The target is a two-component response regulator from Rhodobacterales.

Target sequence: MTTVAIVEDEAILALDMADLCEASGCRVLGLAASAQQASVCFVGVEPEILITDMDLAEGSNGVEVVEILRRRWPGIRVIFVTAATSPGKLDLIRSARPARILAKPVCPSELAKALRALAPAST

Starting minibinder: MSLETVERKVRRLVKQAGFPPEKFIAYVAFYLLARRGEPIDREAARRLIASLDPNDAYARKARRDLEAILRAQQ

Structure prediction before any mutation:
Amino acid sequence: MTTVAIVEDEAILALDMADLCEASGCRVLGLAASAQQASVCFVGVEPEILITDMDLAEGSNGVEVVEILRRRWPGIRVIFVTAATSPGKLDLIRSARPARILAKPVCPSELAKALRALAPAST
Amino acid sequence: MSLETVERKVRRLVKQAGFPPEKFIAYVAFYLLARRGEPIDREAARRLIASLDPNDAYARKARRDLEAILRAQQ
């Protein structure tokens, strides 16, 4: 079962995304609201997929989350879910080399497609 | 999302000591009521705010949201 870490500071959206991931056959490992919280929340089971927003709590951002988790799990695949549309912010997101960038509000079918595309061969 | 579904997911997914499941569920309930334009128990919301760990990122976000809700519903 594909493992997913969710980093999103809007609690309702985090729970909605967790529901969508589970409906897609994934195991959600937990929720974090910031890069700092992500560094301590995902210490047991390897997250195979990270779903992160760019704008997070405590002035942290999704690129920081990616840097933290990739140091421990270099093979982690990244889905950004963001409202950010400025060219500069998009350049920052692309520098983290995500496998997918999805727009807010999150479309359930787009997230499900992304999860299927990034899951290991036996989903 | 129904509150029953929220409660089940939160009890499984929320592992932060500074924002335990019961507080997370209460915060979400206040937030959903406010989003619907429904009044909330202001004393209960203030008790929740007072109980939140200032070192937890979700708790800090929840405090800001709850304070904004209380200001808006005066």

All structures and outcomes here are computed predictions, not laboratory measurements.

The first candidate pairs L13G with V28I. Binder L13, on helix 1, rests on target V28 and L31, and binder V28, on helix 2, meets target I12. The pair is predicted to diminish binding sharply, and no reliable complex forms. Glycine probably both empties a contact and loosens the helix, though V28I may contribute.

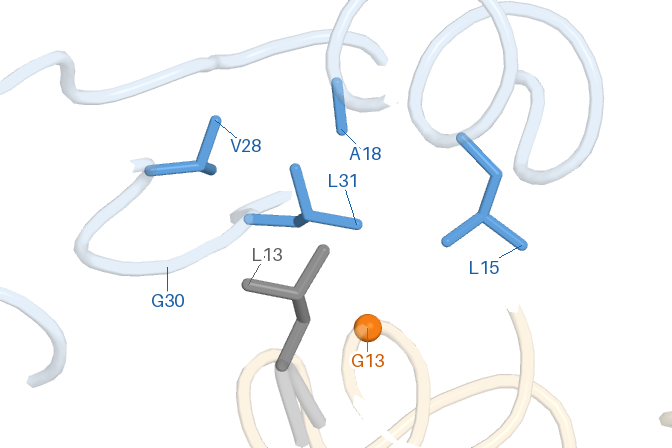
L13G near target V28 and L31, with the old side chain gray, the new residue orange and the target's residues blue. Only one of the repeated predictions is pictured each time, with dashes for its possible hydrogen bonds; some don't hold up in repeat predictions, and the text doesn't count them.

Again from the start come E7K, at a position with no stable target contact, and L13H, replacing that same leucine. This is expected to be a much stronger binder and becomes the incumbent. H13 lies against target L15, A18 and E22 and hydrogen-bonds to D19, while binder R8 and K9 gain salt bridges to target D19 and D16, respectively. K7 stays unengaged, so histidine's fit to this partly acidic surface is the likelier cause, although added positive charge could help.

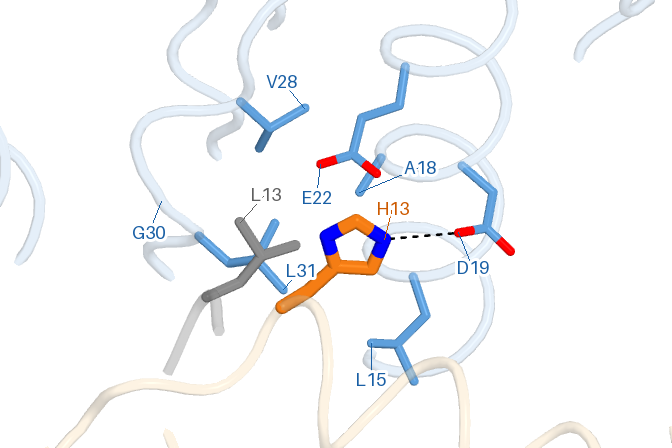
L13H among target L15, A18, D19 and E22.

Y31F and K61R alter side chains that touch target I12 and D9, respectively. Together they are predicted to be very harmful. F31 still covers I12, R61 forms a salt bridge with D9, and binder D56 gains a hydrogen bond to target Q37, so the contacts do not explain the loss.

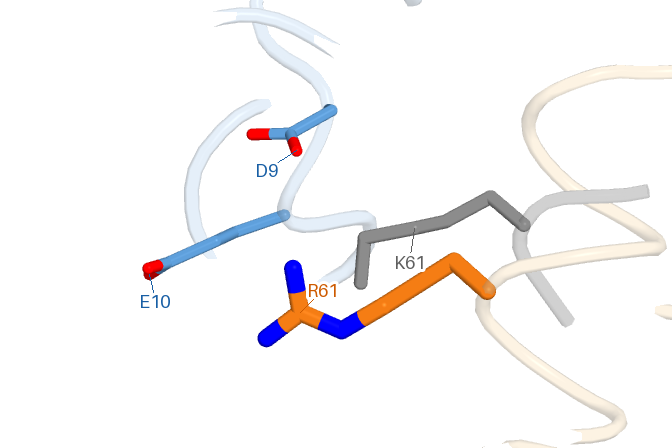
K61R beside target D9 and E10.

R12G and H13G replace the arginine paired with target E22 and the histidine bonded to target D19. A far weaker binder is expected. The chains find no convincing arrangement, plausibly because adjacent glycines destabilize helix 1 as well as removing the histidine's contacts.

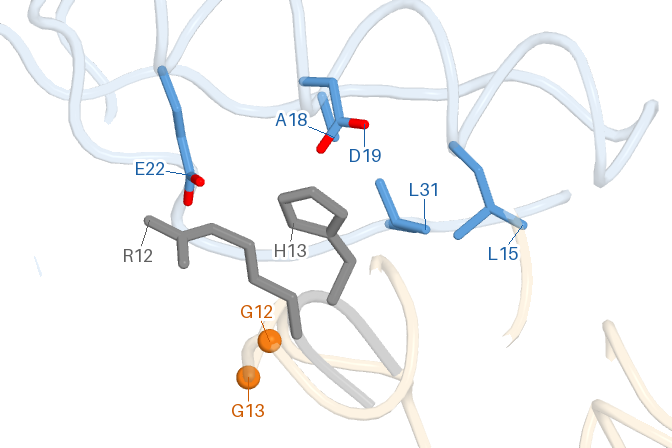
R12G and H13G, overlaid on the earlier pose, near target D19 and E22.

Next, L32E changes a leucine lying on target I12, and A57L a helix 4 alanine against target Q37. The combination is predicted to diminish binding greatly, leaving the binder's placement uncertain. A carboxylate may be unwelcome against I12, or leucine may crowd the surface around Q37.

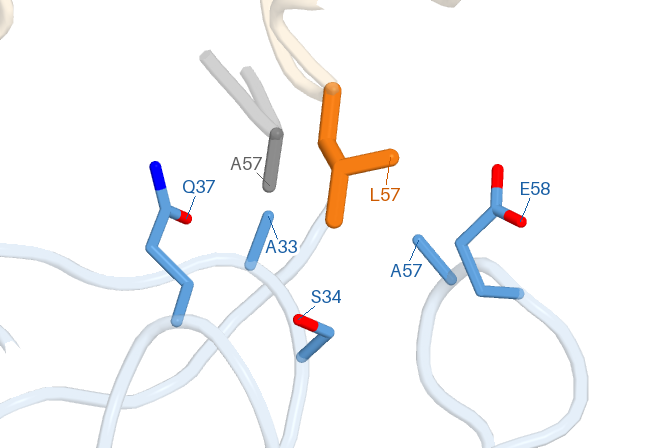
Binder A57L near target S34, Q37 and E58.

A57L, beside target Q37, is also tried with V14L and D56L, at loop positions that graze target L15 and Q37. This candidate is expected to be a much weaker binder and has no dependable pose. Suspicion falls on the shared L57, but it is never tested alone.

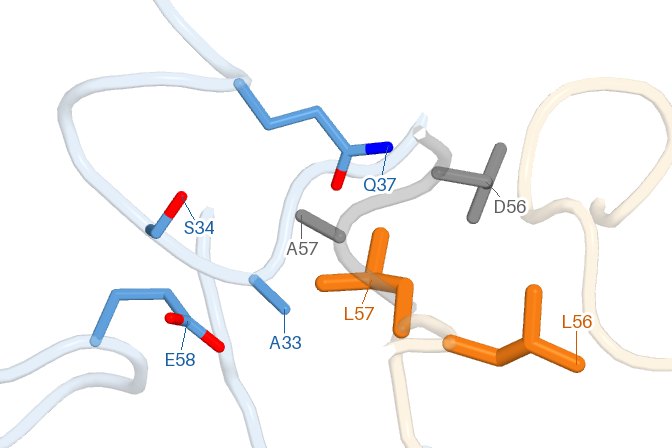
Binder D56L and A57L near target S34, Q37 and E58.

Q16I, F24L and D56S come together. Q16 hydrogen-bonds to the backbone of target L31, F24 sits on target A11, and D56 brushes target Q37. The set is predicted to be strongly harmful. I16 touches L31 without the hydrogen bond, L24 hardly reaches A11, and S56 loses contact. Salt bridges from binder R8 and R64 to target D19 and E58 also disappear, suggesting a general loosening.

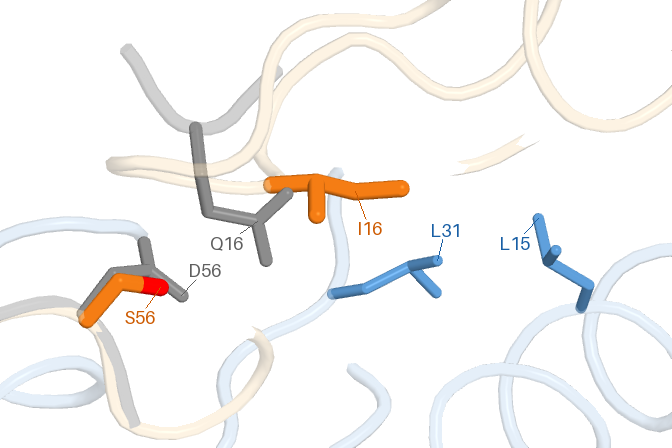
Q16I and D56S, with the old binder overlaid on the new pose and target L15 and L31 drawn.

R12D, D56E and K61H change residues that respectively pair with target E22, skim Q37 and lean on D9. They are predicted to diminish binding severely, and no trustworthy interface emerges. Shifting the binder's charge so far toward negative probably repels this acidic face.

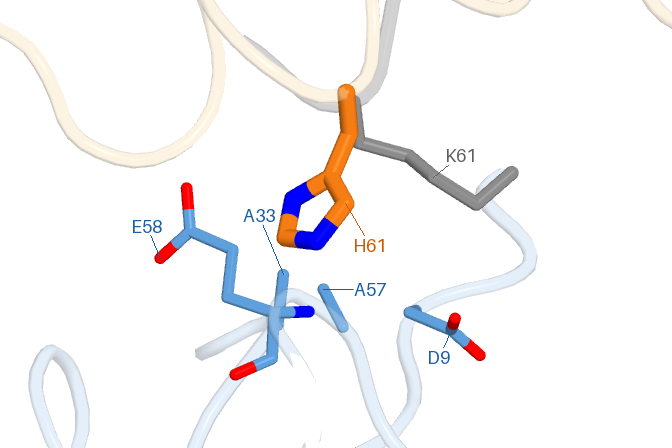
K61H, overlaid on the earlier pose, near target D9 and E58.

F24R replaces the ring on target A11, while R60M replaces an arginine salt-bridged to target E58. The result is expected to be a far weaker binder, with no settled docking. Charge against a small hydrophobic residue and loss of an ion pair are both plausible costs.

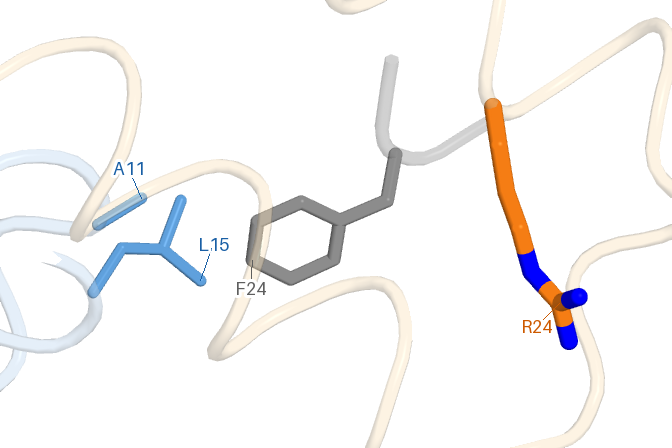
F24R, overlaid on the earlier pose, by target A11 and L15.

With R12Y and R35F, aromatics replace the partner of target E22 and an arginine just reaching target I12. This is predicted to be highly harmful. There is no reliable pose to inspect, but losing two positive charges may reduce attraction to the target.

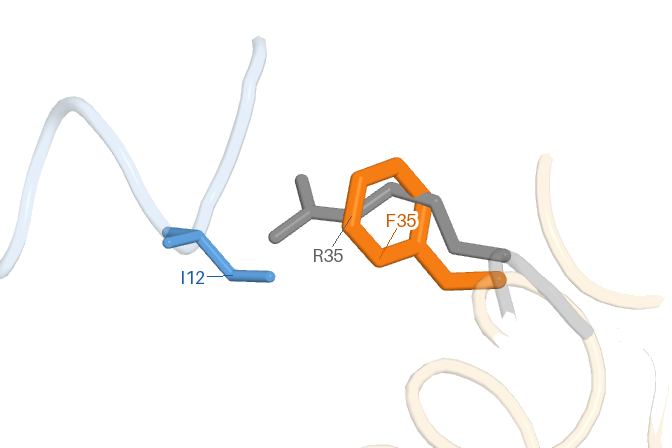
R35F, overlaid on the earlier pose, near target I12.

Another candidate combines K9L, Y31E and R35Y. K9 lies along target L15 and bridges to D16 and D19, while Y31 rests on target I12 and R35 grazes it. The trio is predicted to boost binding and becomes the incumbent. L9 still touches L15 and D19 without the salt bridges, E31 only skims target A11 and I12, and Y35 makes no lasting contact. Binder M1 now meets target L15 and D16, and H13 shifts its hydrogen bond to target E22. These contacts offer no clear reason for the gain.

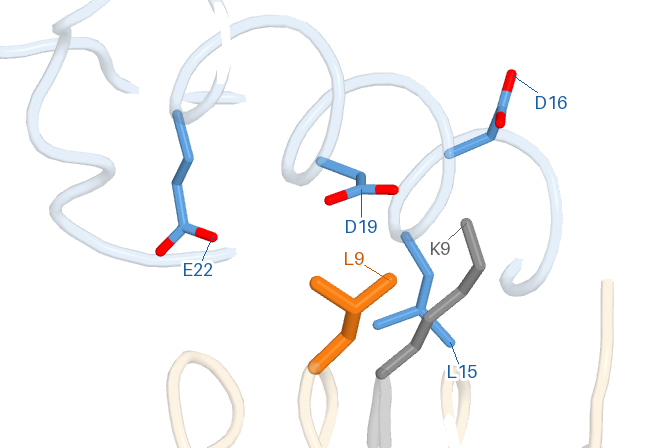
K9L beside target L15, D16 and D19.

R12M, H13T and R60F replace the arginines paired with target E22 and E58 and the histidine nestled among target A18, E22, V28 and L31. A much weaker binder is expected, and its position is unresolved. Threonine may be too short to substitute for histidine, with the lost charges adding to the cost.

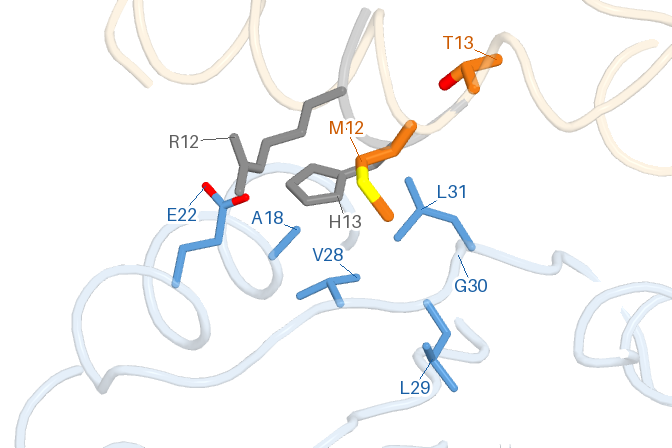
R12M and H13T, overlaid on the earlier pose, near target A18, E22 and L31.

L9R and F24Y alter the leucine on target L15 and D19 and the phenylalanine on target A11. These mutations are predicted to diminish binding steeply, with no credible complex. Since position 9 accepts lysine, the extra hydroxyl near A11 is suspect, though arginine's bulkier tip could also matter.

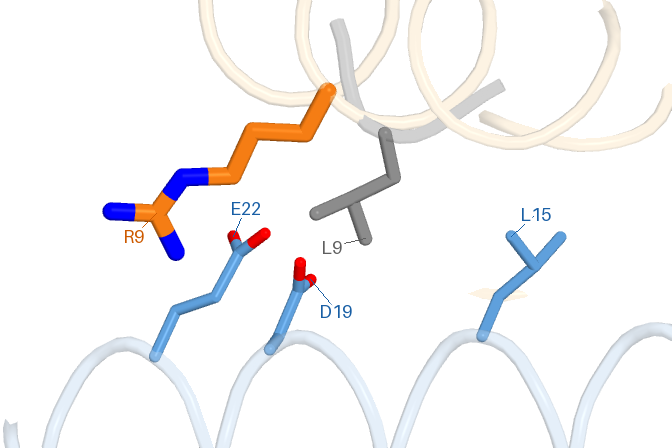
L9R near target L15, D19 and E22.

L9S, R12M and R60D change that same leucine and the partners of target E22 and E58. They are predicted to be very harmful, leaving no well-defined interface. Serine probably covers target L15 poorly, and D60 would face a like charge at E58.

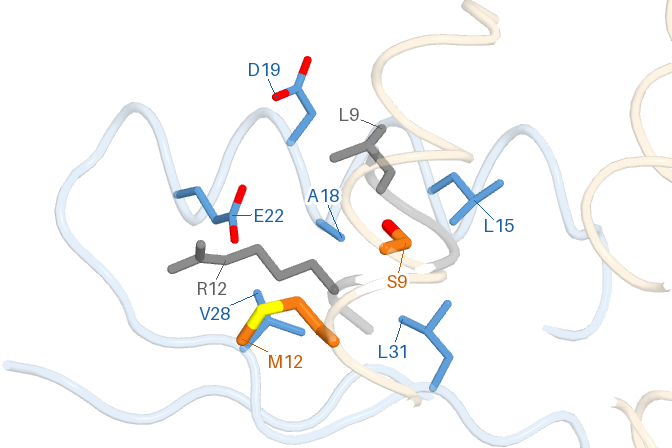
L9S and R12M, overlaid on the earlier pose, near target L15, D19 and E22.

L9K and Y35R restore earlier residues in place of the leucine on target L15 and D19 and the unengaged tyrosine. This is predicted to be helpful, giving a new incumbent. K9 regains its salt bridges to target D16 and D19, R35 lies on target I12, and H13 bonds to D19 again. Only Y31E now separates this design from the second candidate, which singles it out as beneficial in the predictions, though its faint contact does not show why.

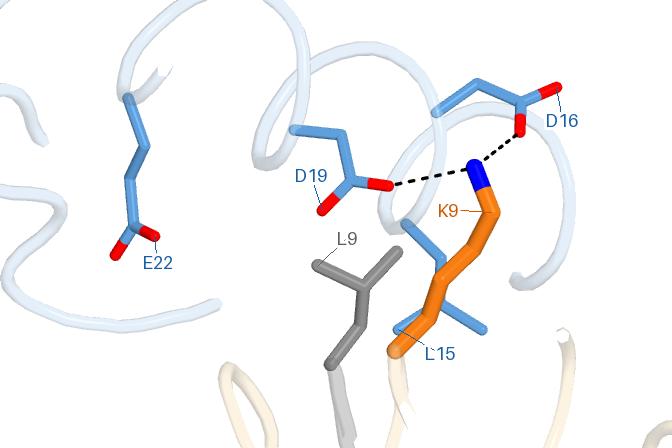
L9K beside target L15, D16 and D19.

E31Y and L32I both concern target I12, which E31 brushes and L32 presses against. The pair is expected to make a far weaker binder. Both new residues contact I12, but binder R8 loses its bridge to target D19. Giving up E31 probably explains part of the drop, and β-branched isoleucine may suit the helix less well.

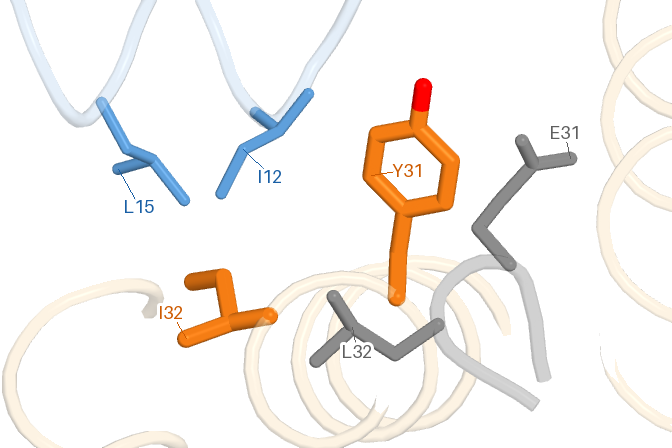
E31Y and L32I near target I12 and L15.

E31Y, at the edge of target I12, is then paired with H13L, replacing the histidine bonded to target D19. This is predicted to diminish binding greatly. Y31 returns to I12 and L13 settles on target V28, G30 and L31, while binder R8 and K9 lose their respective bridges to D19 and D16. That suggests histidine helps align helix 1 with the target's acidic residues.

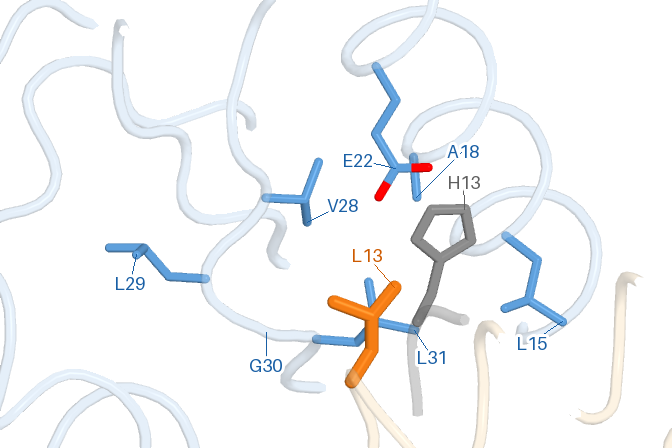
H13L among target L15, V28, G30 and L31.

R12A, Q16L and A57D change the arginine paired with target E22, the glutamine bonded to the backbone of target L31, and the alanine on target Q37. Together they are predicted to boost binding and are kept. A12 makes no steady contact, and L16 lightly touches target L31, Q37 and C41. D57 hydrogen-bonds to target S34 and contacts Q37 and E58, despite the latter's like charge. Binder D56 and the backbone of Y58 also gain hydrogen bonds to Q37. This polar network plausibly outweighs the lost bonds, though no mutation is isolated.

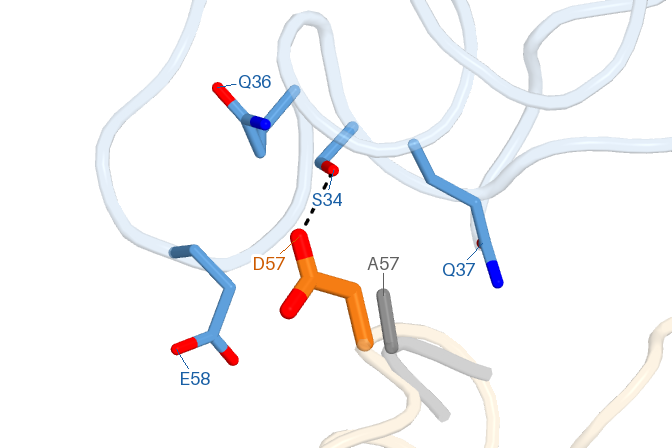
Binder A57D beside target S34, Q37 and E58.

That candidate is the best overall. It carries E7K, R12A, L13H, Q16L, Y31E and A57D, and is expected to be a much stronger binder than the start.

Final sequence: MSLETVKRKVRAHVKLAGFPPEKFIAYVAFELLARRGEPIDREAARRLIASLDPNDDYARKARRDLEAILRAQQ

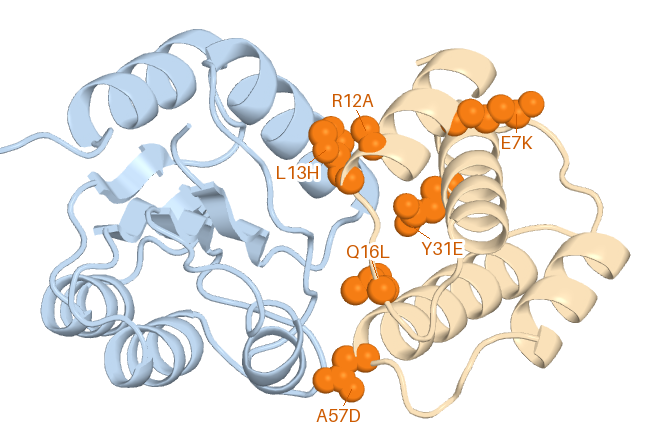
The final complex, with the target pale blue, the binder pale orange and side chains that differ from the start as orange spheres.

The predictions favor a binder that covers the target's hydrophobic A11, I12 and L15 while complementing the surrounding acids. On helix 1, that means basic R8 and K9 facing target D19 and D16, nonpolar V10 on L15, and a histidine at 13 that both packs and hydrogen-bonds. The salt bridge from position 12 is dispensable, at least in the final combination. On helix 2, aromatic F24 and Y27 cover target A11, binder V28, L32 and R35 surround target I12, and position 31 does better with glutamate than tyrosine. In and just before helix 4, binder D56 and D57 supply hydrogen bonds to target Q37 and S34, Y58 bonds to the backbone of target E8, K61 lies on target D9, and R60 and R64 pair with target E58.

The predictions disfavor glycine in helix 1, replacing F24, L32 or K61, leucine at 57, and stripping several positive charges from the binder. These warnings all come from combined mutations, so they apply less certainly to any single one.